Designing a nanobody against a charged helical surface

How do you hold on to a helical surface crowded with lysine and arginine? These side chains are long and flexible, with hydrocarbon stems and positively charged tips that are comfortable in water. A binder has to offer something in exchange for the water it displaces. We meet this problem in a DUF4242 domain-containing protein from unclassified Chloroflexota.

Here is the target: MPSFLAETYLARPGKARLRSAQRARGAAKKLAEHGTRIRFVRSIYVPNDEICFLVFDAISADAVEDACARAGIRFERVVEAVESPLPTSRTVPTFRHNSPVGERRRR

And here is the starting nanobody: QVQLVESGGGLVQSGDSLRLSCTASGRDISDWFLGWYRQAPGKRRELVADILIGGGTIYADSVKGRFTISRDNTKDTVYLQMNSLKPEDTAVYYCNALDVETGKDYWGKGTQVTVSS

Backbone model:
């Protein structure tokens, strides 16, 4: 399924951000139970822009707009997005340099 | 803790109407997703209708135009108006409430609806 971003404005992070993600997840779950091909993937908050992106995999942008509307989530727009995954090696010599910090662990 | 209690089921004839009610106690559910499911003998439980936070509604194709879901948040109650009932609507009807914060579903004990020809 294609991926979509629902762009929403969210001036204050914290509970409001979590609530939007929770509502998006619930709406997608219910639409899927009724036969709509959609699932909620994650939310991404951009603090400096005060924008929360709700990420869905869905059959169409209309399905995403429907989910947001039914969840009481106002959105500025819904756009298709393409993710560019990085290669992952589990059998190549443990790439210690590719670890999250690339080095020292703190305790 | 949330408890869901359904009422309004019964035995009716084909073409009749019934209104199911489901009242929640223990928590304010005005922010929750509410719905109705049904299970006929020998079949899997199927989704009948949902009413979402934004007021949107979702219906199974088999009940569109005949059933209407609504909610009254002041009474913590969800309703299912069932018109033009058919024998194939015979089932136990269950109330469902989804707590969006936790992702947890709550279920009532069910109410029997029987539609005779």
């Amino acid at each position: 399924m294609p991926s979509f971003l629902a762009e929403t404005y969210l001036a204050r992070p914290g509970k409001a951000r979590l609530r939007s993600a929770q509502r998006a997840r619930g709406a997608a779950k219910k639409l899927a139970e009724h036969g709509t091909r959609i699932r909620f993937v994650r939310s991404i908050y951009v603090p400096n822009d005060e924008i929360c992106f709700l990420v869905f995999d869905a059959i169409s942008a209309d399905a995403v707009e429907d989910a947001c509307a039914r969840a009481g989530i106002r959105f500025e727009r819904v756009v298709e997005a393409v993710e560019s995954p990085l290669p992952t090696s589990r059998t190549v010599p443990t790439f210690r340099h590719n670890s999250p910090v690339g080095e020292r662990r703190r305790r | 803790q949330v408890q869901l209690v359904e009422s309004g089921g019964g035995l009716v004839q084909s073409g009749d109407s019934l209104r199911l009610s489901c009242t929640a106690s223990g928590r304010d559910i005005s922010d929750w997703f509410l719905g109705w499911y049904r299970q006929a003998p020998g079949k899997r439980r199927e989704l009948v209708a949902d009413i979402l936070i934004g007021g949107g509604t979702i219906y199974a194709d088999s009940v569109k135009g005949r059933f209407t879901i609504s909610r009254d948040n002041t009474k913590d109650t969800v309703y299912l108006q069932m018109n033009s009932l058919k024998p194939e609507d015979t089932a136990v009807y269950y109330c469902n409430a989804l707590d969006v914060e936790t992702g947890k579903d709550y279920w009532g004990k069910g109410t029997q609806v029987t539609v005779s020809s």

All the structures are predicted, and every verdict on binding comes from scoring their interfaces, with nothing measured. Numbering runs sequentially along each chain, without an antibody scheme.

At the outset, the binder's Y37, D50 and N96 make polar contacts with target K30, while its F33, L52, I58 and L98 lie against that same lysine. The CDR2 backbone hydrogen-bonds to target R70, and CDR3 reaches target Q22, R25 and K29. Each step mutates the best design so far, which we call the parent.

We begin with E101S in CDR3, which is predicted to be harmless. Glutamate rests against target Q22 and hydrogen-bonds to it through its backbone. Serine keeps just the bond, suggesting that the packing adds little. The parent stays.

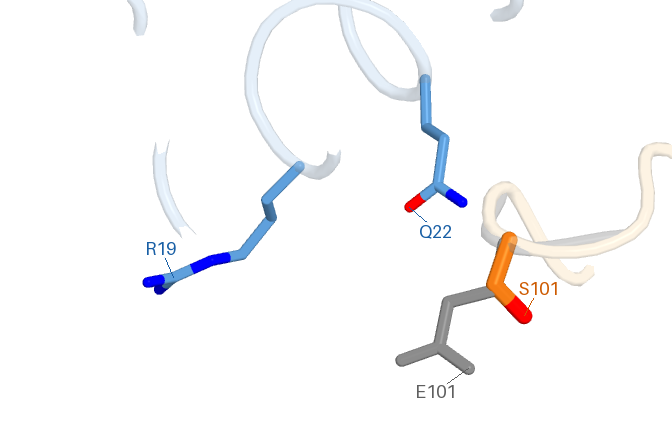
E101S is shown near target R19 and Q22, with the old side chain gray, the new one orange and target residues blue. Dashes in these pictures mark polar contacts in a single prediction; the discussion ignores those that don't recur across predictions.

With I58L in CDR2, predicted affinity is about the same. Leucine retains isoleucine's contacts with target L31, H34 and R70 but leaves K30, and binder F33 loses target A71. Either hydrophobic shape seems to serve, and we keep isoleucine.

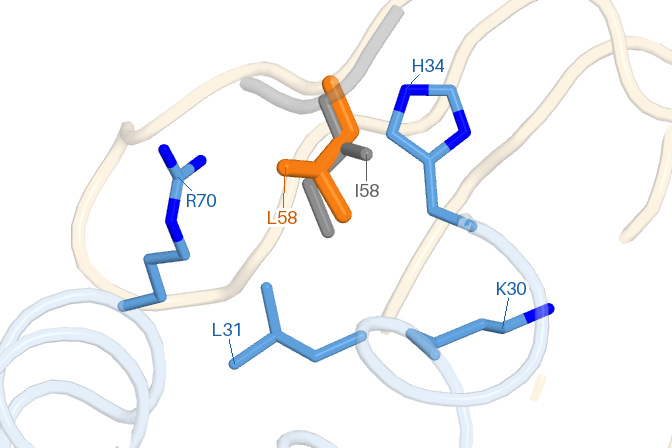
I58L is shown with target K30, L31, H34 and R70.

Next comes L52F, also in CDR2, and predicted affinity increases. Leucine lies against target K30 and R70, and phenylalanine reaches L31 as well. Nearby packing rearranges, with binder I58 giving up L31, and binder D31 gains a salt bridge to target R23. The larger ring plausibly fills the space between the lysine and arginine stems better. This becomes the parent.

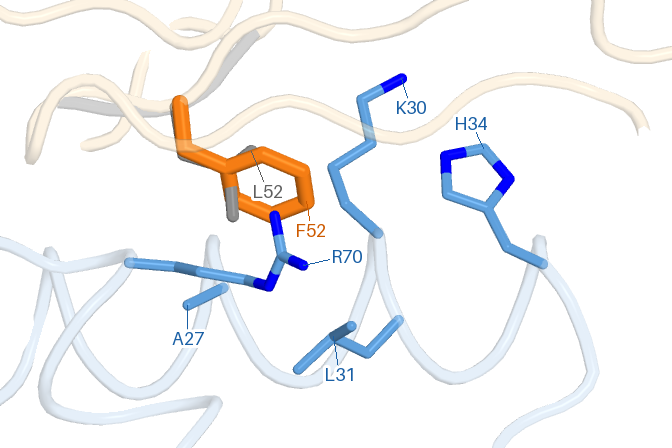
L52F appears among target A27, K30, L31, H34 and R70.

On this new parent, E101S is again predicted to be harmless. Serine keeps a backbone hydrogen bond to target R25 but loses glutamate's bond and packing with Q22. Those contacts look dispensable, though the mutation is not carried forward.

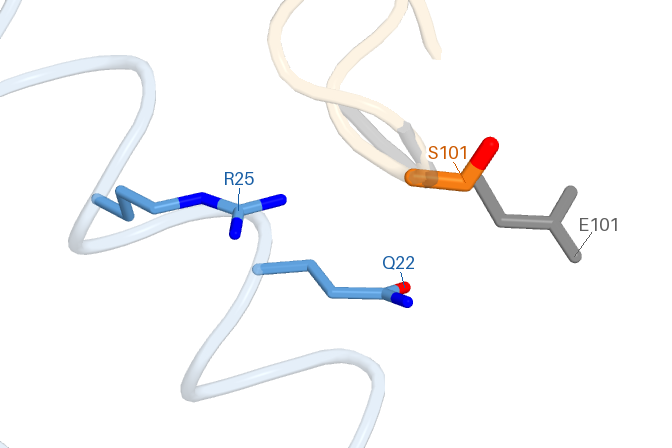
E101S is shown beside target Q22 and R25.

Now take I58Q, which is predicted to be harmful. Isoleucine's packing against target H34 and R70 gives way to a hydrogen bond to R70, and binder D50 also stops packing against H34. Since leucine is tolerated, the position appears to prefer a nonpolar side chain. Isoleucine stays.

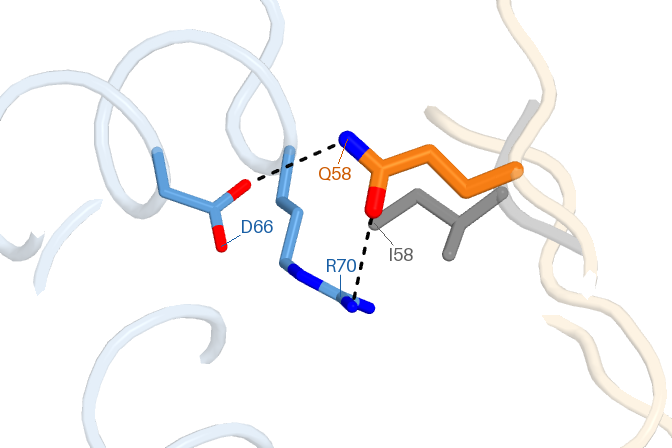
I58Q is shown with target D66 and R70, with the old binder laid onto the new pose.

When CDR2 receives G54S, predicted affinity decreases. Serine keeps glycine's backbone-to-backbone hydrogen bond with target R70, and even adds packing and a side-chain bond there. But its neighbour I53 loses its own backbone bond to R70. Glycine may allow a loop shape that serine disturbs, and we retain it.

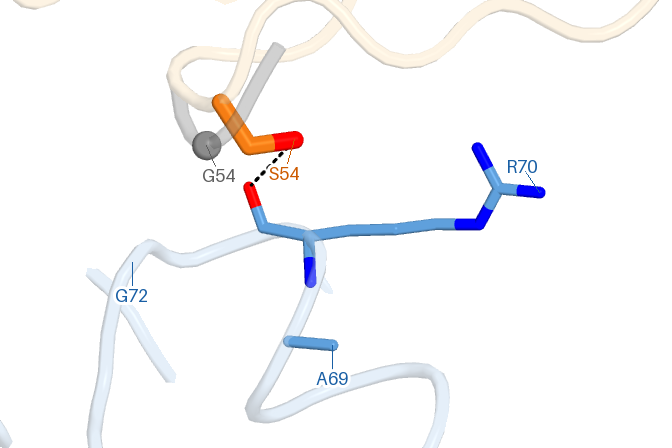
G54S appears with target A69, R70 and G72.

One position back, I53W is predicted to be harmful. Tryptophan leans on target R23, as isoleucine does, but binder positions 53 and 54 lose their backbone bonds to R70, and F52 loses target L31. The bulky ring probably displaces the loop. The parent is unchanged.

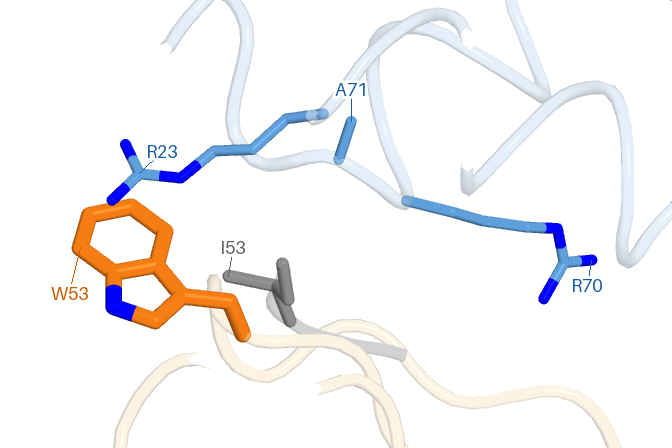
I53W is shown with target R23, R70 and A71.

The next step pairs F33A in CDR1 with F52Y in CDR2, and predicted affinity decreases sharply. In the parent, F33 covers target G26, A27 and K30, while F52 meets K30, L31 and R70. The mutant cannot be placed reliably on the target, so we have no new contacts to read. Removing one ring could leave a gap, and adding a hydroxyl to the other could bury a polar group, but we cannot separate the effects. Neither is kept.

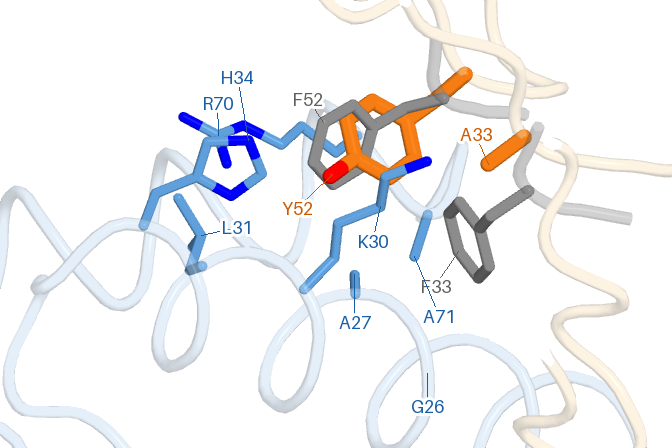
F33A and F52Y are shown with target G26, A27, K30, L31, H34, R70 and A71.

Moving to CDR3, G103D is predicted to be helpful. Glycine only grazes target R25 and K29, whereas aspartate lies against R25 and forms a salt bridge with K29. A negative charge beside these basic residues is the likely benefit, even though binder E101 loses its backbone bond to target Q22. We carry D103 forward.

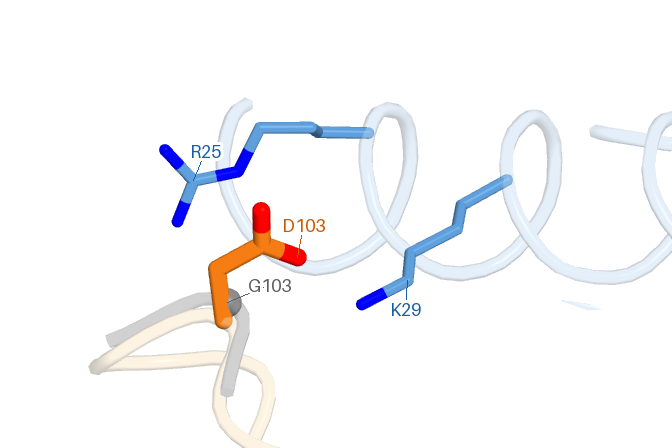
G103D appears beside target R25 and K29.

With V100P in the same loop, predicted affinity increases. Proline preserves valine's contact with target Q22 and its backbone bond to R25, but lets go of R23. Binder F33 picks up R23, and Y37 gains a hydrogen bond to target E33. Proline makes no new contact itself, so it may work by restraining the loop in a suitable shape. It joins the parent.

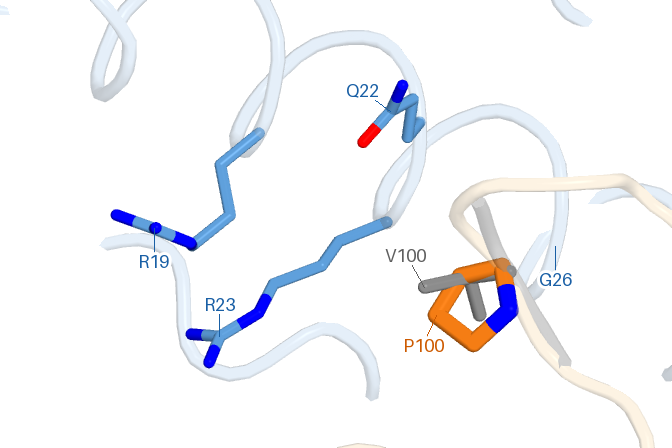
V100P is shown with target R19, Q22, R23 and G26.

Then W32L in CDR1 arrives with T102S in CDR3, and together they are predicted to be helpful. Position 32 has no stable target contact before or after, and serine loses threonine's faint touch on target R25. Binder P100 now reaches target R23, but the contacts do not really explain the gain, and neither mutation can be credited alone. Both go forward.

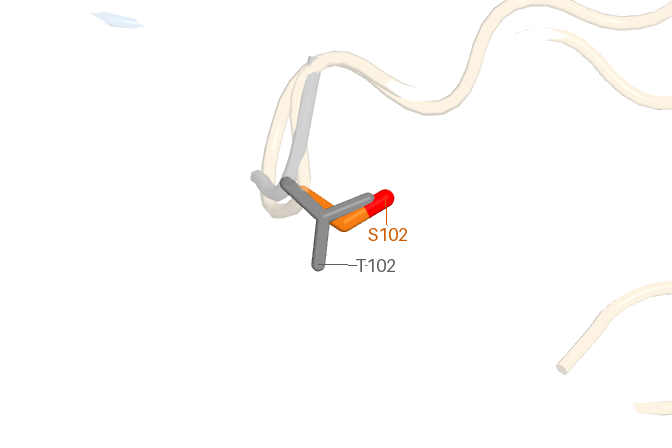
T102S is shown, with no target residue close enough to draw.

Back in CDR2, F52W decreases predicted affinity. Both rings contact target A27, K30, L31 and R70. Around them, binder F33 and I53 gain target A71, while F33 loses R23. These shifts offer no clear cause, but with leucine also behind phenylalanine, we can infer a preferred size and shape. F52 remains.

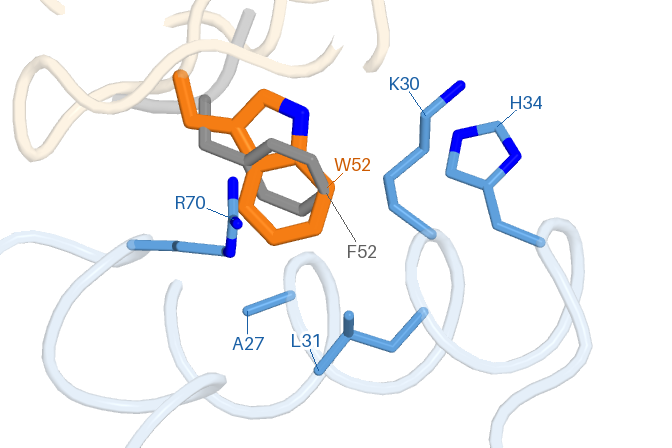
F52W appears among target A27, K30, L31, H34 and R70.

The CDR3 mutation P100M is predicted to be very harmful. Methionine touches target Q22, R25 and G26 but lacks proline's R23 contact and backbone bond to R25. Binder L98 and D103 also lose packing against target G26 and R25, respectively. Valine and proline both support that backbone bond, so a long, flexible side chain may push the loop out of position. We keep proline.

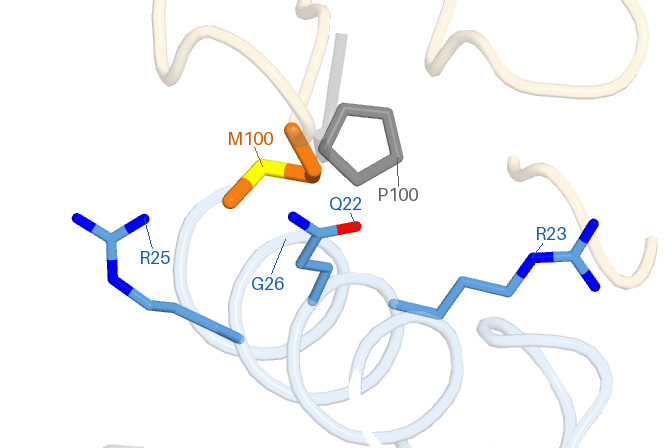
P100M is shown with target Q22, R23, R25 and G26.

Combining S30D in CDR1 with P100T leaves predicted affinity about level. Position 30 goes from brushing target R23 to making a backbone hydrogen bond with it. Threonine drops proline's R23 contact but keeps Q22 and the bond to R25, and binder D31 gains a salt bridge to target R19. This fits a preference for compact residues at 100, although one mutation could be offsetting the other. The parent stands.

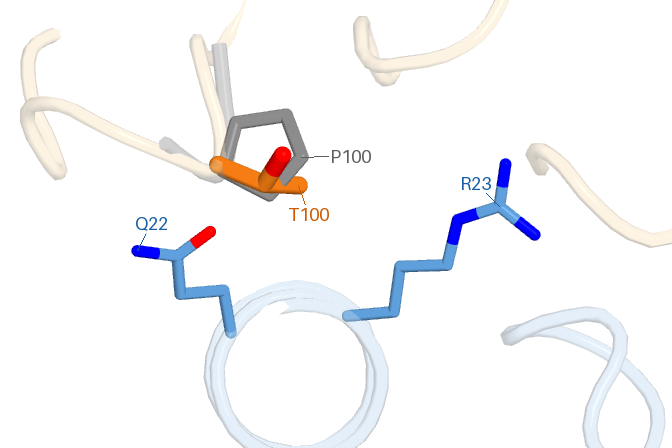
P100T appears beside target Q22 and R23.

S30L, on its own, is predicted to be harmless. Leucine, like serine, scarcely reaches target R23, so its extra hydrocarbon seems to have little to cover. Serine stays.

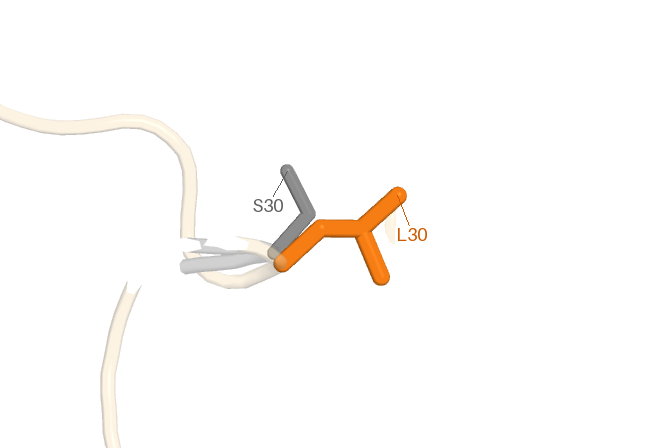
S30L is shown without target residues, as none is close enough.

Next door, D31S makes no appreciable difference to predicted affinity. Aspartate's salt bridge with target R23 disappears, and serine finds no lasting contact. Perhaps water competes well for that ion pair, leaving it little net value. We keep the parent.

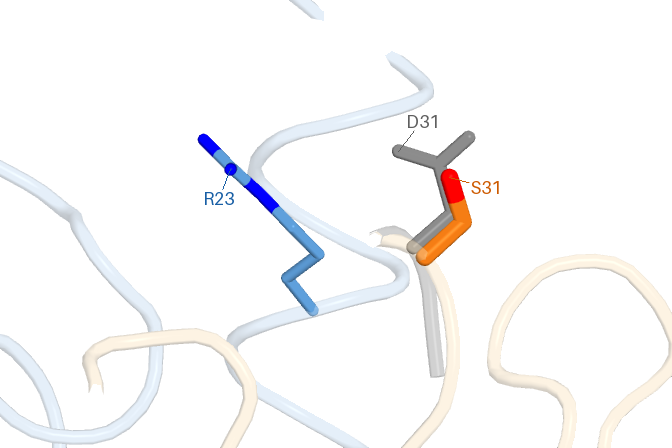
D31S is shown with target R23.

The best design overall therefore carries W32L, L52F, V100P, T102S and G103D, and its predicted affinity is far higher than at the start, with a confidently modelled interface.

Here is its sequence: QVQLVESGGGLVQSGDSLRLSCTASGRDISDLFLGWYRQAPGKRRELVADIFIGGGTIYADSVKGRFTISRDNTKDTVYLQMNSLKPEDTAVYYCNALDPESDKDYWGKGTQVTVSS

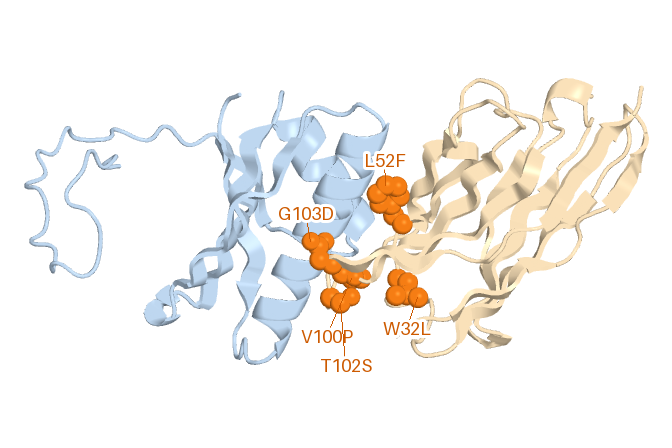
The whole final complex shows the target in pale blue and the binder in pale orange, with side chains that differ from the start as orange spheres.

So what does this target want from a binder? The predictions favor nonpolar packing around target K30, L31, H34 and R70, with phenylalanine at binder position 52 and isoleucine or leucine at 58. Binder F33, Y37, D50, N96 and L98 complete the setting for K30, though none is tested alone. In CDR2, the models favor I53 and G54, whose backbones pair with that of target R70. In CDR3, they favor a compact residue at 100, with proline the best supported, and aspartate at 103 facing target R25 and K29. Binder L32 and S102 are supported only as a pair, while positions 30, 31 and 101 tolerate the changes tried.

The predictions argue against tryptophan at 52 or 53, serine at 54, glutamine at 58, methionine at 100, and F33A combined with F52Y. More generally, they disfavor extra side-chain bulk that costs the backbone hydrogen bonds from binder positions 53, 54 and 100.